# Side-chain requirements for a nanobody against a STAS domain protein

This site asks a binder to satisfy two kinds of chemistry at once. A cluster of serines at the start of a helix offers hydroxyl and backbone groups that need hydrogen-bond partners when buried, while the adjoining helical surface exposes nonpolar side chains bordered by charged ones. The target is an anti-sigma-factor antagonist (STAS) domain protein from Methanomicrobiales. Every structure and binding outcome described here is computed, not measured.

Target sequence: MEDHLSIQEREISGITILDISGRIDAATSSQIEGELGKKIDTGVTTLILNMKDLSYISSSGLRVILAALKRVKAEEGTIALATLQPGPGEVFKMTGFDRLFPISPSVEQAVEKLKS

Starting nanobody: QVQLVESGGGLVQPGGSLRLSCVASGFTYDPDDIYFMGWFRQAPGKEREGLSRIGINILDLTSYSDSVKGRFTISRDNAKNTVYLQMNSLKPEDTAVYYCARGRITPRFTLTPDYWGQGTQVTVSS

In silico complex, binder last:
Amino acid sequence: MEDHLSIQEREISGITILDISGRIDAATSSQIEGELGKKIDTGVTTLILNMKDLSYISSSGLRVILAALKRVKAEEGTIALATLQPGPGEVFKMTGFDRLFPISPSVEQAVEKLKS
Amino acid sequence: QVQLVESGGGLVQPGGSLRLSCVASGFTYDPDDIYFMGWFRQAPGKEREGLSRIGINILDLTSYSDSVKGRFTISRDNAKNTVYLQMNSLKPEDTAVYYCARGRITPRFTLTPDYWGQGTQVTVSS
């Protein structure tokens, strides 16, 4: 069975970026939960989730990223979202999650905001 | 099987208050879908207008239309499967049939409500 979620890590200006593609739903949410957990466990408190290729996020997906946000906030950090597509963007808007996370139209802009 | 039943409408003087209730029954949740409840109204000769929305199975985050922000408050009681609309500072312009509705967001990104109540009349008149 092929995995419908891909997560690639990179770094820009000392900030961790997770490039996410595919779907975050009940079938895949444990994968991103694990990746976020590993980064936060190593002491990373500031992350950018690049959502350019994210096609869908379900309620289980929202719960995972909210839990991660709460963890990094406890360490004075944050999780920023970049390049939300219209579909997942509407999910964030409809649930009010767009008010909980810094959201930028690009990874570059997200990096600039987090450096300042 | 899903039913939404509104109550609490009636006649009230301008400046008054009413609290609407919407009891959901037969209501099941797919644990991975995203659900919300909302209040809408329709005055005679006008299109149905969205007023307020509350999340059901994630966070109880709320939103309001500009026409009612600050005067109306949406809330819910999970134990009673009930959503409320507290309406304060009522104006004659608030006279309408008020509808409760349920929405479900799926991979198709359907944002319109999929279940509606029968409505309850609110009349604001001196």

Numbering is sequential along each chain and follows no antibody scheme. Residues belong to the binder unless labelled as the target's.

In the starting model, CDR1 meets the polar cluster, where D32 hydrogen-bonds to target A26, S58, S59 and S60. In CDR2, I58, L59 and L61 cover a nonpolar patch around target F97. In CDR3, F109 lies against target Y56, G87, P88 and V91, while I105 and L111 contact target M94. Each design is built from, and compared with, the best so far, called the incumbent.

## G103Q

With G103Q in CDR3, the design is far less likely to bind, by the model. G103 has no steady target contact, and the variant cannot be placed reliably, so contacts do not explain the result. Glutamine may disturb the loop's shape in this sequence context. The starting design remains the incumbent.

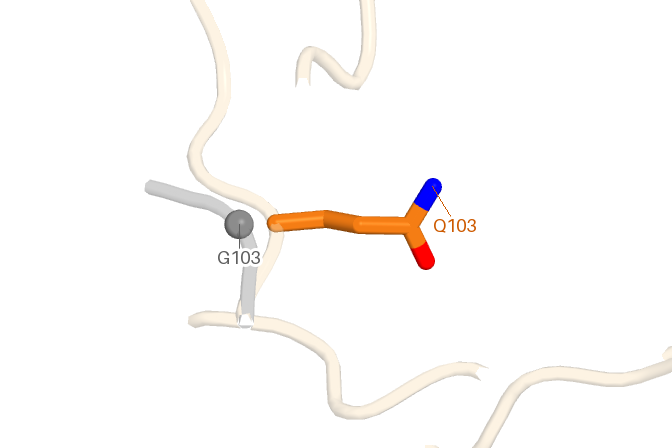
G103Q laid onto the incumbent's pose, with the old residue gray and the new orange; target residues, blue elsewhere, are too distant to be drawn. Dashes in these pictures mark polar contacts in a single prediction; the text follows the consensus of the predictions, so the two can differ.

## G55V and I56L

The CDR2 swaps G55V and I56L are together predicted to diminish binding. Neither original residue touches the target consistently. V55 now meets target T95, as does I34, while L56 makes no steady contact. However, D32 loses its hydrogen bond to the backbone of target S60, F36 leaves target M94, and L59 leaves target F97. These scattered losses suggest a shift in how the binder sits, which cannot be assigned to either swap alone. The pair is not kept.

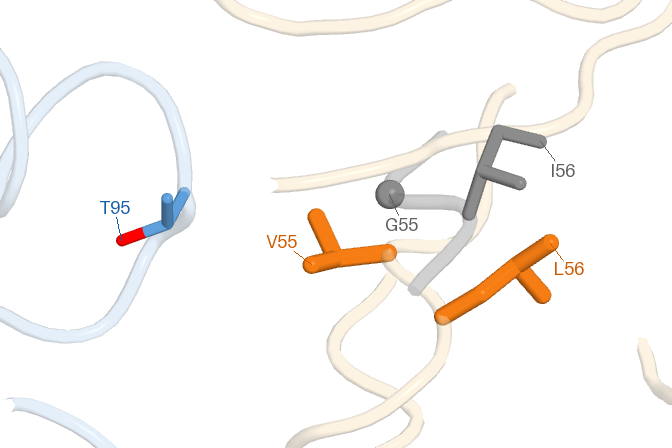
G55V and I56L, shown with target T95.

## R53F and P107Y

When R53F in CDR2 is combined with P107Y in CDR3, the modelled interface deteriorates sharply. R53 originally rests on target M94 and P107 on target Y56, whereas the variant has no dependable binding geometry. The aromatic rings may be too bulky, or losing proline may loosen CDR3. Both swaps are discarded.

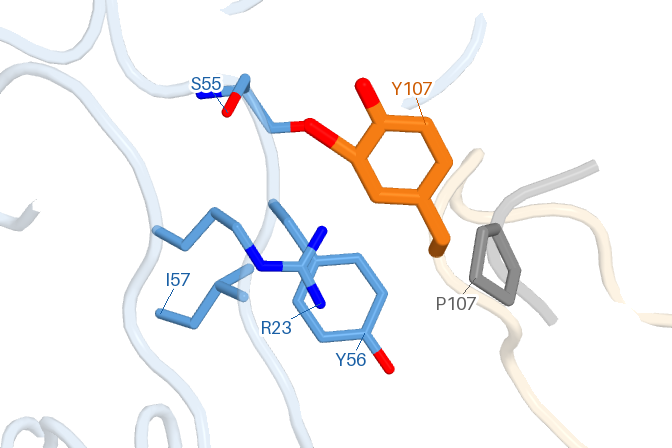
P107Y beside target R23, S55, Y56 and I57.

## I105F

I105F, in CDR3, is expected to give a much weaker binder. Isoleucine lies against target M94, but with phenylalanine the model finds no convincing arrangement of the complex. Both side chains are nonpolar, so the likely difficulty is shape: a broad, rigid ring may not fit where a compact branched chain does. I105 stays.

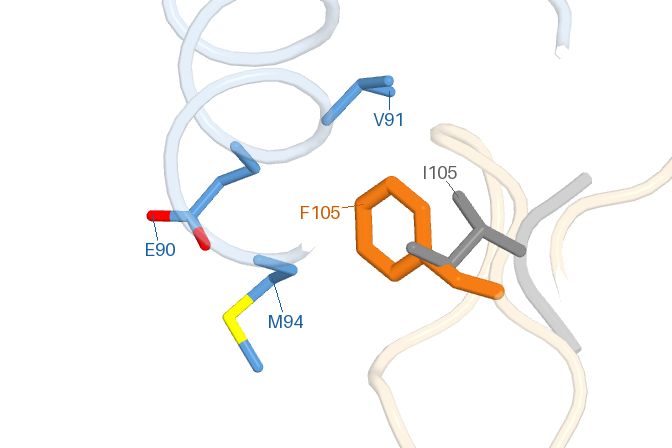
I105F with target E90, V91 and M94.

## Y29D and P113V

Pairing Y29D in CDR1 with P113V in CDR3 is predicted to boost binding. Neither position contacts the target steadily, before or after. Elsewhere, F36 and R53 lose their packing against target M94, and P107 draws back from target Y56, so the contacts do not account for the gain. An indirect effect on loop conformation is possible. This design becomes the incumbent, with both swaps.

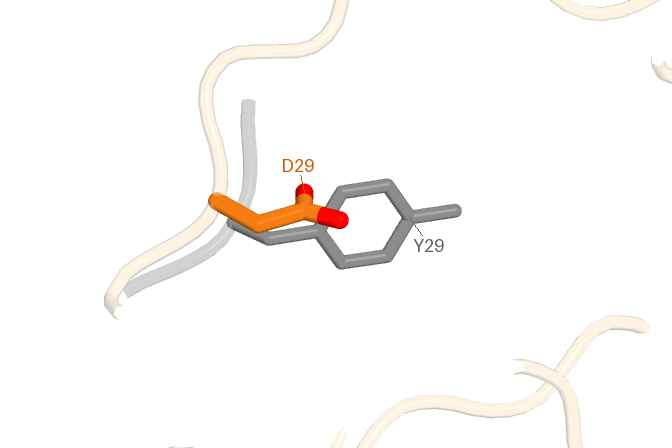
Y29D, with no target residue near enough to be drawn.

## P107F and F109M

The CDR3 pair P107F and F109M is computed to be strongly unfavorable. F107 only grazes target Y56, as the proline does. M109 keeps the phenylalanine's neighbors, target Y56, G87, P88 and V91, while R53 gains contact with target M94 and I58 with target T95. The contacts therefore offer no clear cause. Flexible methionine may cover this surface less well than a flat ring, or the loop may depend on proline's rigidity. Neither swap is retained.

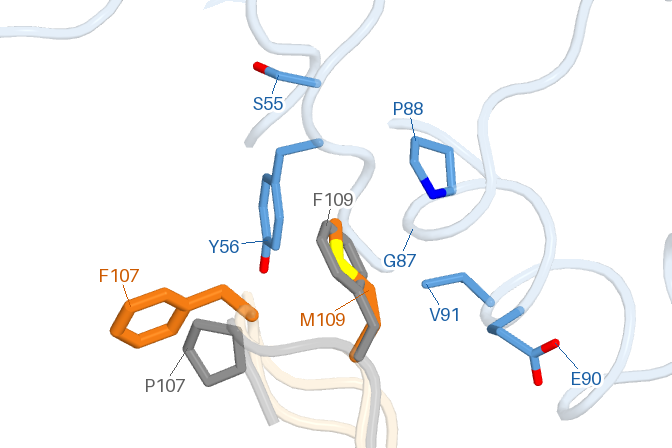
P107F and F109M with target S55, Y56, G87, P88, E90 and V91.

## I105P and F109L

A design carrying I105P and F109L is much less likely to bind, by the model. In the incumbent, these CDR3 residues cover target M94 and the patch around target P88; the variant has no reliable placement. Proline restricts the backbone and removes an amide hydrogen, while leucine offers less flat surface than phenylalanine. Either could be responsible, and the incumbent stands.

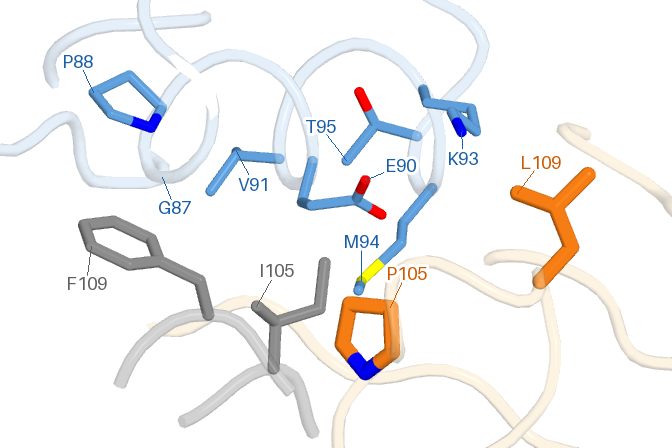
I105P and F109L laid onto the incumbent's pose, near target G87, P88, E90, V91, K93, M94 and T95.

## F109L and L111F

Together, F109L and L111F are predicted to diminish binding greatly. The swaps move the aromatic ring from the position facing target Y56, G87, P88 and V91 to one beside target M94, and the model no longer settles on a complex. Composition is unchanged, which suggests that the location of each nonpolar shape in CDR3 matters. The pair is dropped.

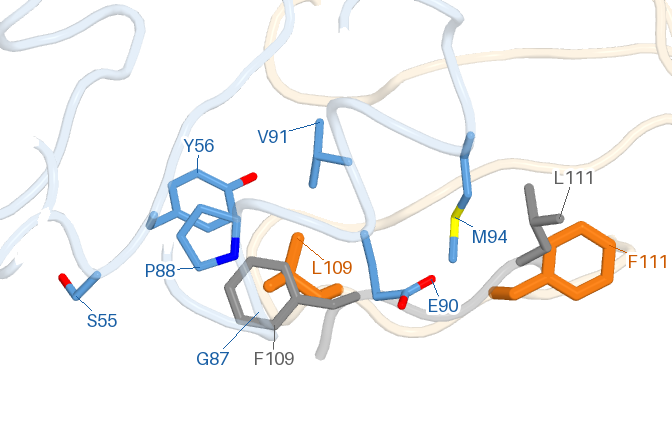
F109L and L111F superposed on the incumbent's pose, with target S55, Y56, G87, P88, E90, V91 and M94.

## N57T and I58G

The modelled interface deteriorates severely with N57T and I58G in CDR2. In the incumbent, the N57 backbone hydrogen-bonds to target R63, and I58 nestles among target S59, R63 and F97. The variant's position is too uncertain to assign contacts. Glycine removes a nonpolar side chain and frees the backbone, a plausible cause, although threonine may contribute. Neither is carried forward.

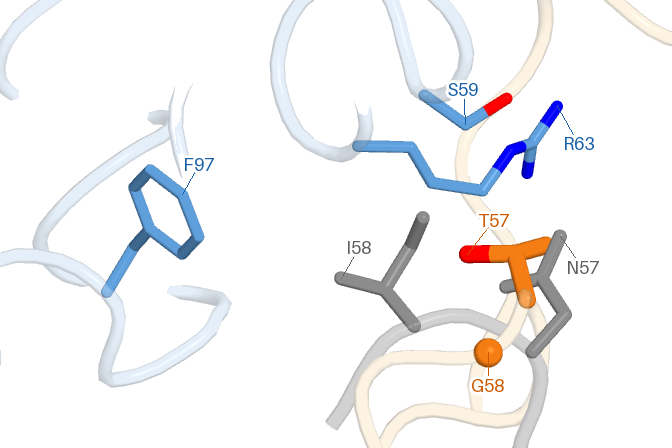
N57T and I58G with target S59, R63 and F97.

## L59Y

The single CDR2 swap L59Y is computed to be highly unfavorable. L59 sits against target F97 and L100 in the incumbent, and no trustworthy pose emerges with tyrosine. This nonpolar patch probably accommodates leucine more readily than a longer ring whose hydroxyl needs a partner. L59 is retained.

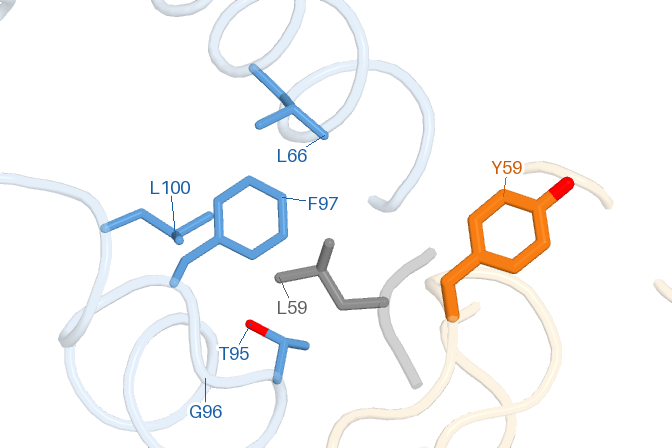
L59Y laid onto the incumbent's pose, among target L66, T95, G96, F97 and L100.

## N57L and T110N

With N57L in CDR2 and T110N in CDR3, the design is expected to be a far weaker binder. N57 bonds to target R63 through its backbone, and T110 only brushes target M94. The variant cannot be positioned with confidence. Leucine could in principle make the same backbone bond, so a change in the shape of either loop is a possible explanation. The incumbent is unchanged.

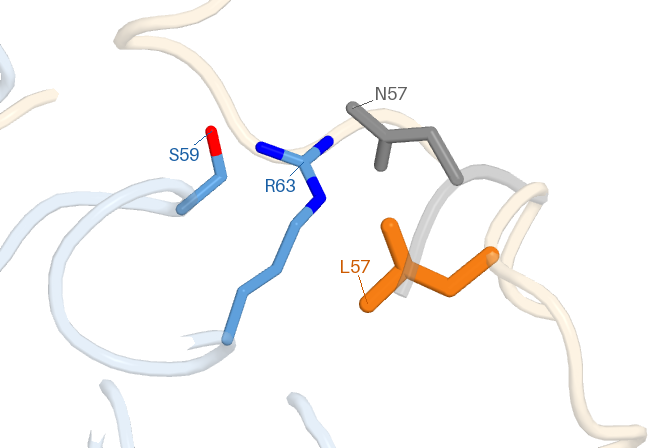
N57L superposed on the incumbent's pose, beside target S59 and R63.

## I105P

On its own, I105P makes the design far less likely to bind, by the model. Isoleucine's packing against target M94 gives way to an ill-defined complex. Proline is thus sufficient for a large predicted loss without F109L. Taken with I105F, this suggests that the position needs isoleucine's particular shape, and it is kept.

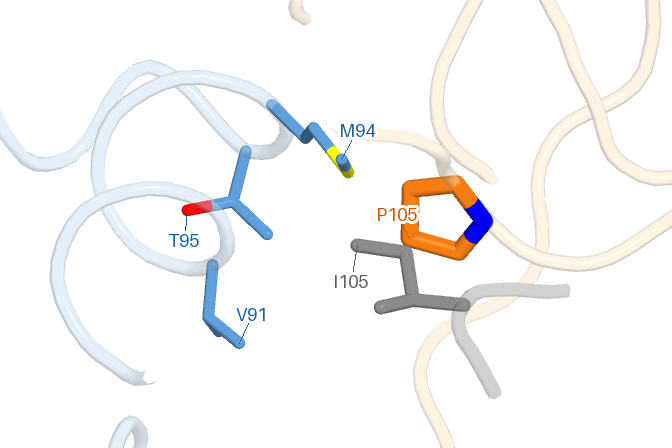
I105P laid onto the incumbent's pose, with target V91, M94 and T95.

## D33L and G55V

With D33L in CDR1 and G55V in CDR2, the modelled interface improves. L33 preserves the hydrogen bond to target S59, which uses the binder's backbone, and V55 adds packing against target T95. D32 no longer presses on target D25, and L59 loses contact with target F97.

Removing a negative charge from a loop near target D25 may ease repulsion, and valine may fill space that glycine leaves empty. G55V also reaches target T95 in its unfavorable pairing with I56L, however, so that contact does not guarantee a gain. Both swaps enter the new incumbent, with their separate contributions unresolved.

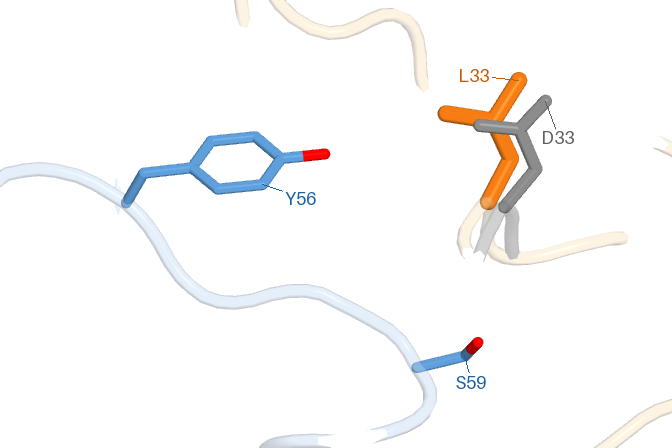
D33L with target Y56 and S59.

## G103Q in the current incumbent

Introduced into this incumbent, G103Q is predicted to boost binding. Neither glycine nor glutamine makes a steady target contact, leaving the gain without a direct explanation. The same swap is strongly unfavorable in the starting model, so its effect depends on the swaps adopted since, perhaps through the way the loops support one another. Q103 is carried forward.

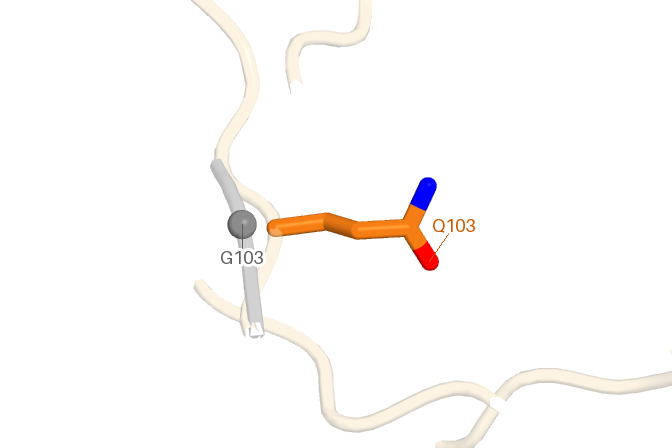
G103Q, with no target residue close enough to appear.

## D32N

The CDR1 swap D32N is expected to yield a weaker binder. D32 hydrogen-bonds to the side chains of target S58 and S60, to the backbones of target A26 and S60, and through its own backbone to target S59. N32 keeps only the bond and packing with target A26. A carboxylate accepts hydrogen bonds on both oxygens and suits the partial positive charge at a helix start, which probably explains why a neutral amide of similar size falls short. D32 stays.

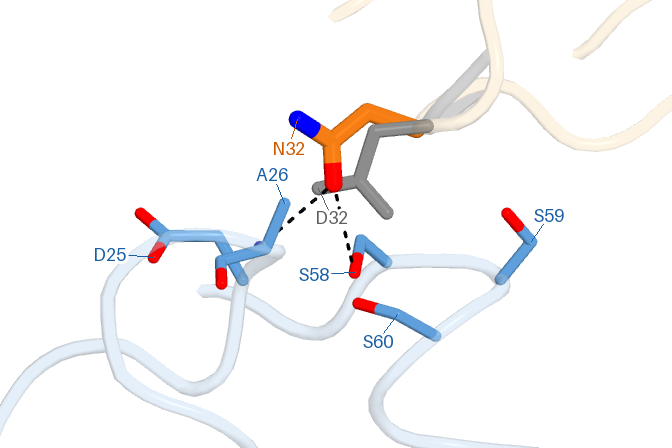
D32N with target D25, A26, S58, S59 and S60.

## N57D

N57D, in CDR2, is computed to be unfavorable. The backbone bond to target R63 persists, but the new carboxylate forms no salt bridge with that arginine. In CDR1, D32 gains a backbone hydrogen bond to target Y56, yet loses its bond and packing with target S58 and its backbone-to-backbone bond with target S59. It also approaches the like-charged target D25. The cost appears to arise indirectly, at the serine cluster, and N57 is retained.

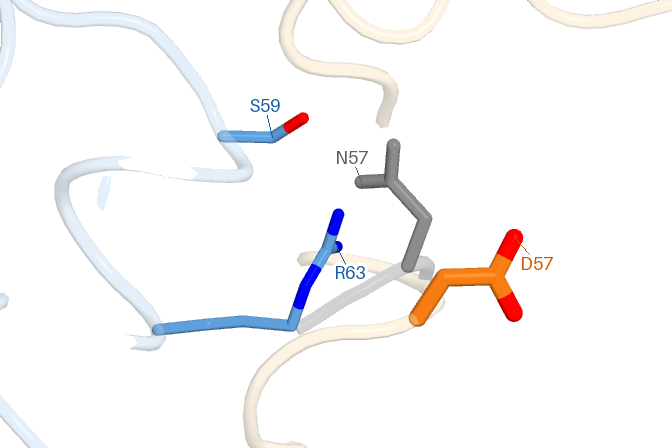
N57D beside target S59 and R63.

## The resulting design

The best design overall carries Y29D, D33L, G55V, G103Q and P113V. It has a confidently modelled interface and is expected to be a much stronger binder than the starting nanobody.

Final sequence: QVQLVESGGGLVQPGGSLRLSCVASGFTDDPDLIYFMGWFRQAPGKEREGLSRIVINILDLTSYSDSVKGRFTISRDNAKNTVYLQMNSLKPEDTAVYYCARQRITPRFTLTVDYWGQGTQVTVSS

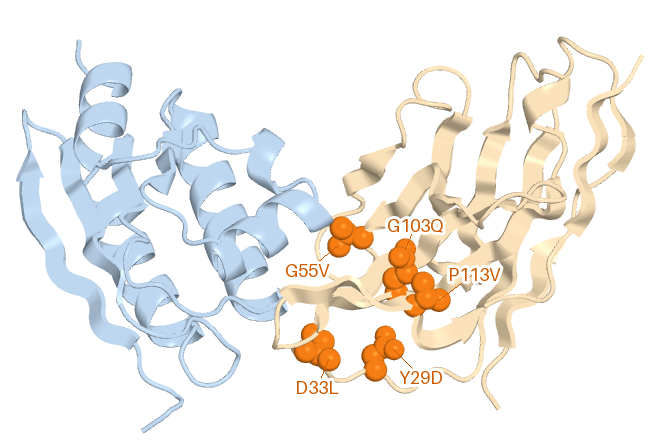
The whole complex, with the target pale blue, the binder pale orange and side chains that differ from the start as orange spheres.

## What the target wants from a binder

At the serine cluster, the predictions favor aspartate at binder position 32, supported by backbone bonds from P31 and L33 to target S59 and by packing from I34. Position 33 needs no charge.

On the nonpolar surface, they favor aliphatic side chains. I58 and L61 meet target F97, L59 meets target L66, V55 meets target T95, and I105 covers target V91 and M94. F36 and R53 also contact target M94, with R53 bonding to its backbone. An aromatic ring appears suited to position 109, against target Y56, G87, P88 and V91, although every replacement there comes with a second swap.

The predictions disfavor asparagine at 32, aspartate at 57, tyrosine at 59, and phenylalanine or proline at 105. Paired swaps also suggest caution in changing R53, I58 or P107. Overall, they favor preserving the main contact side chains and varying the loop positions around them, where a swap's effect can depend on the rest of the sequence.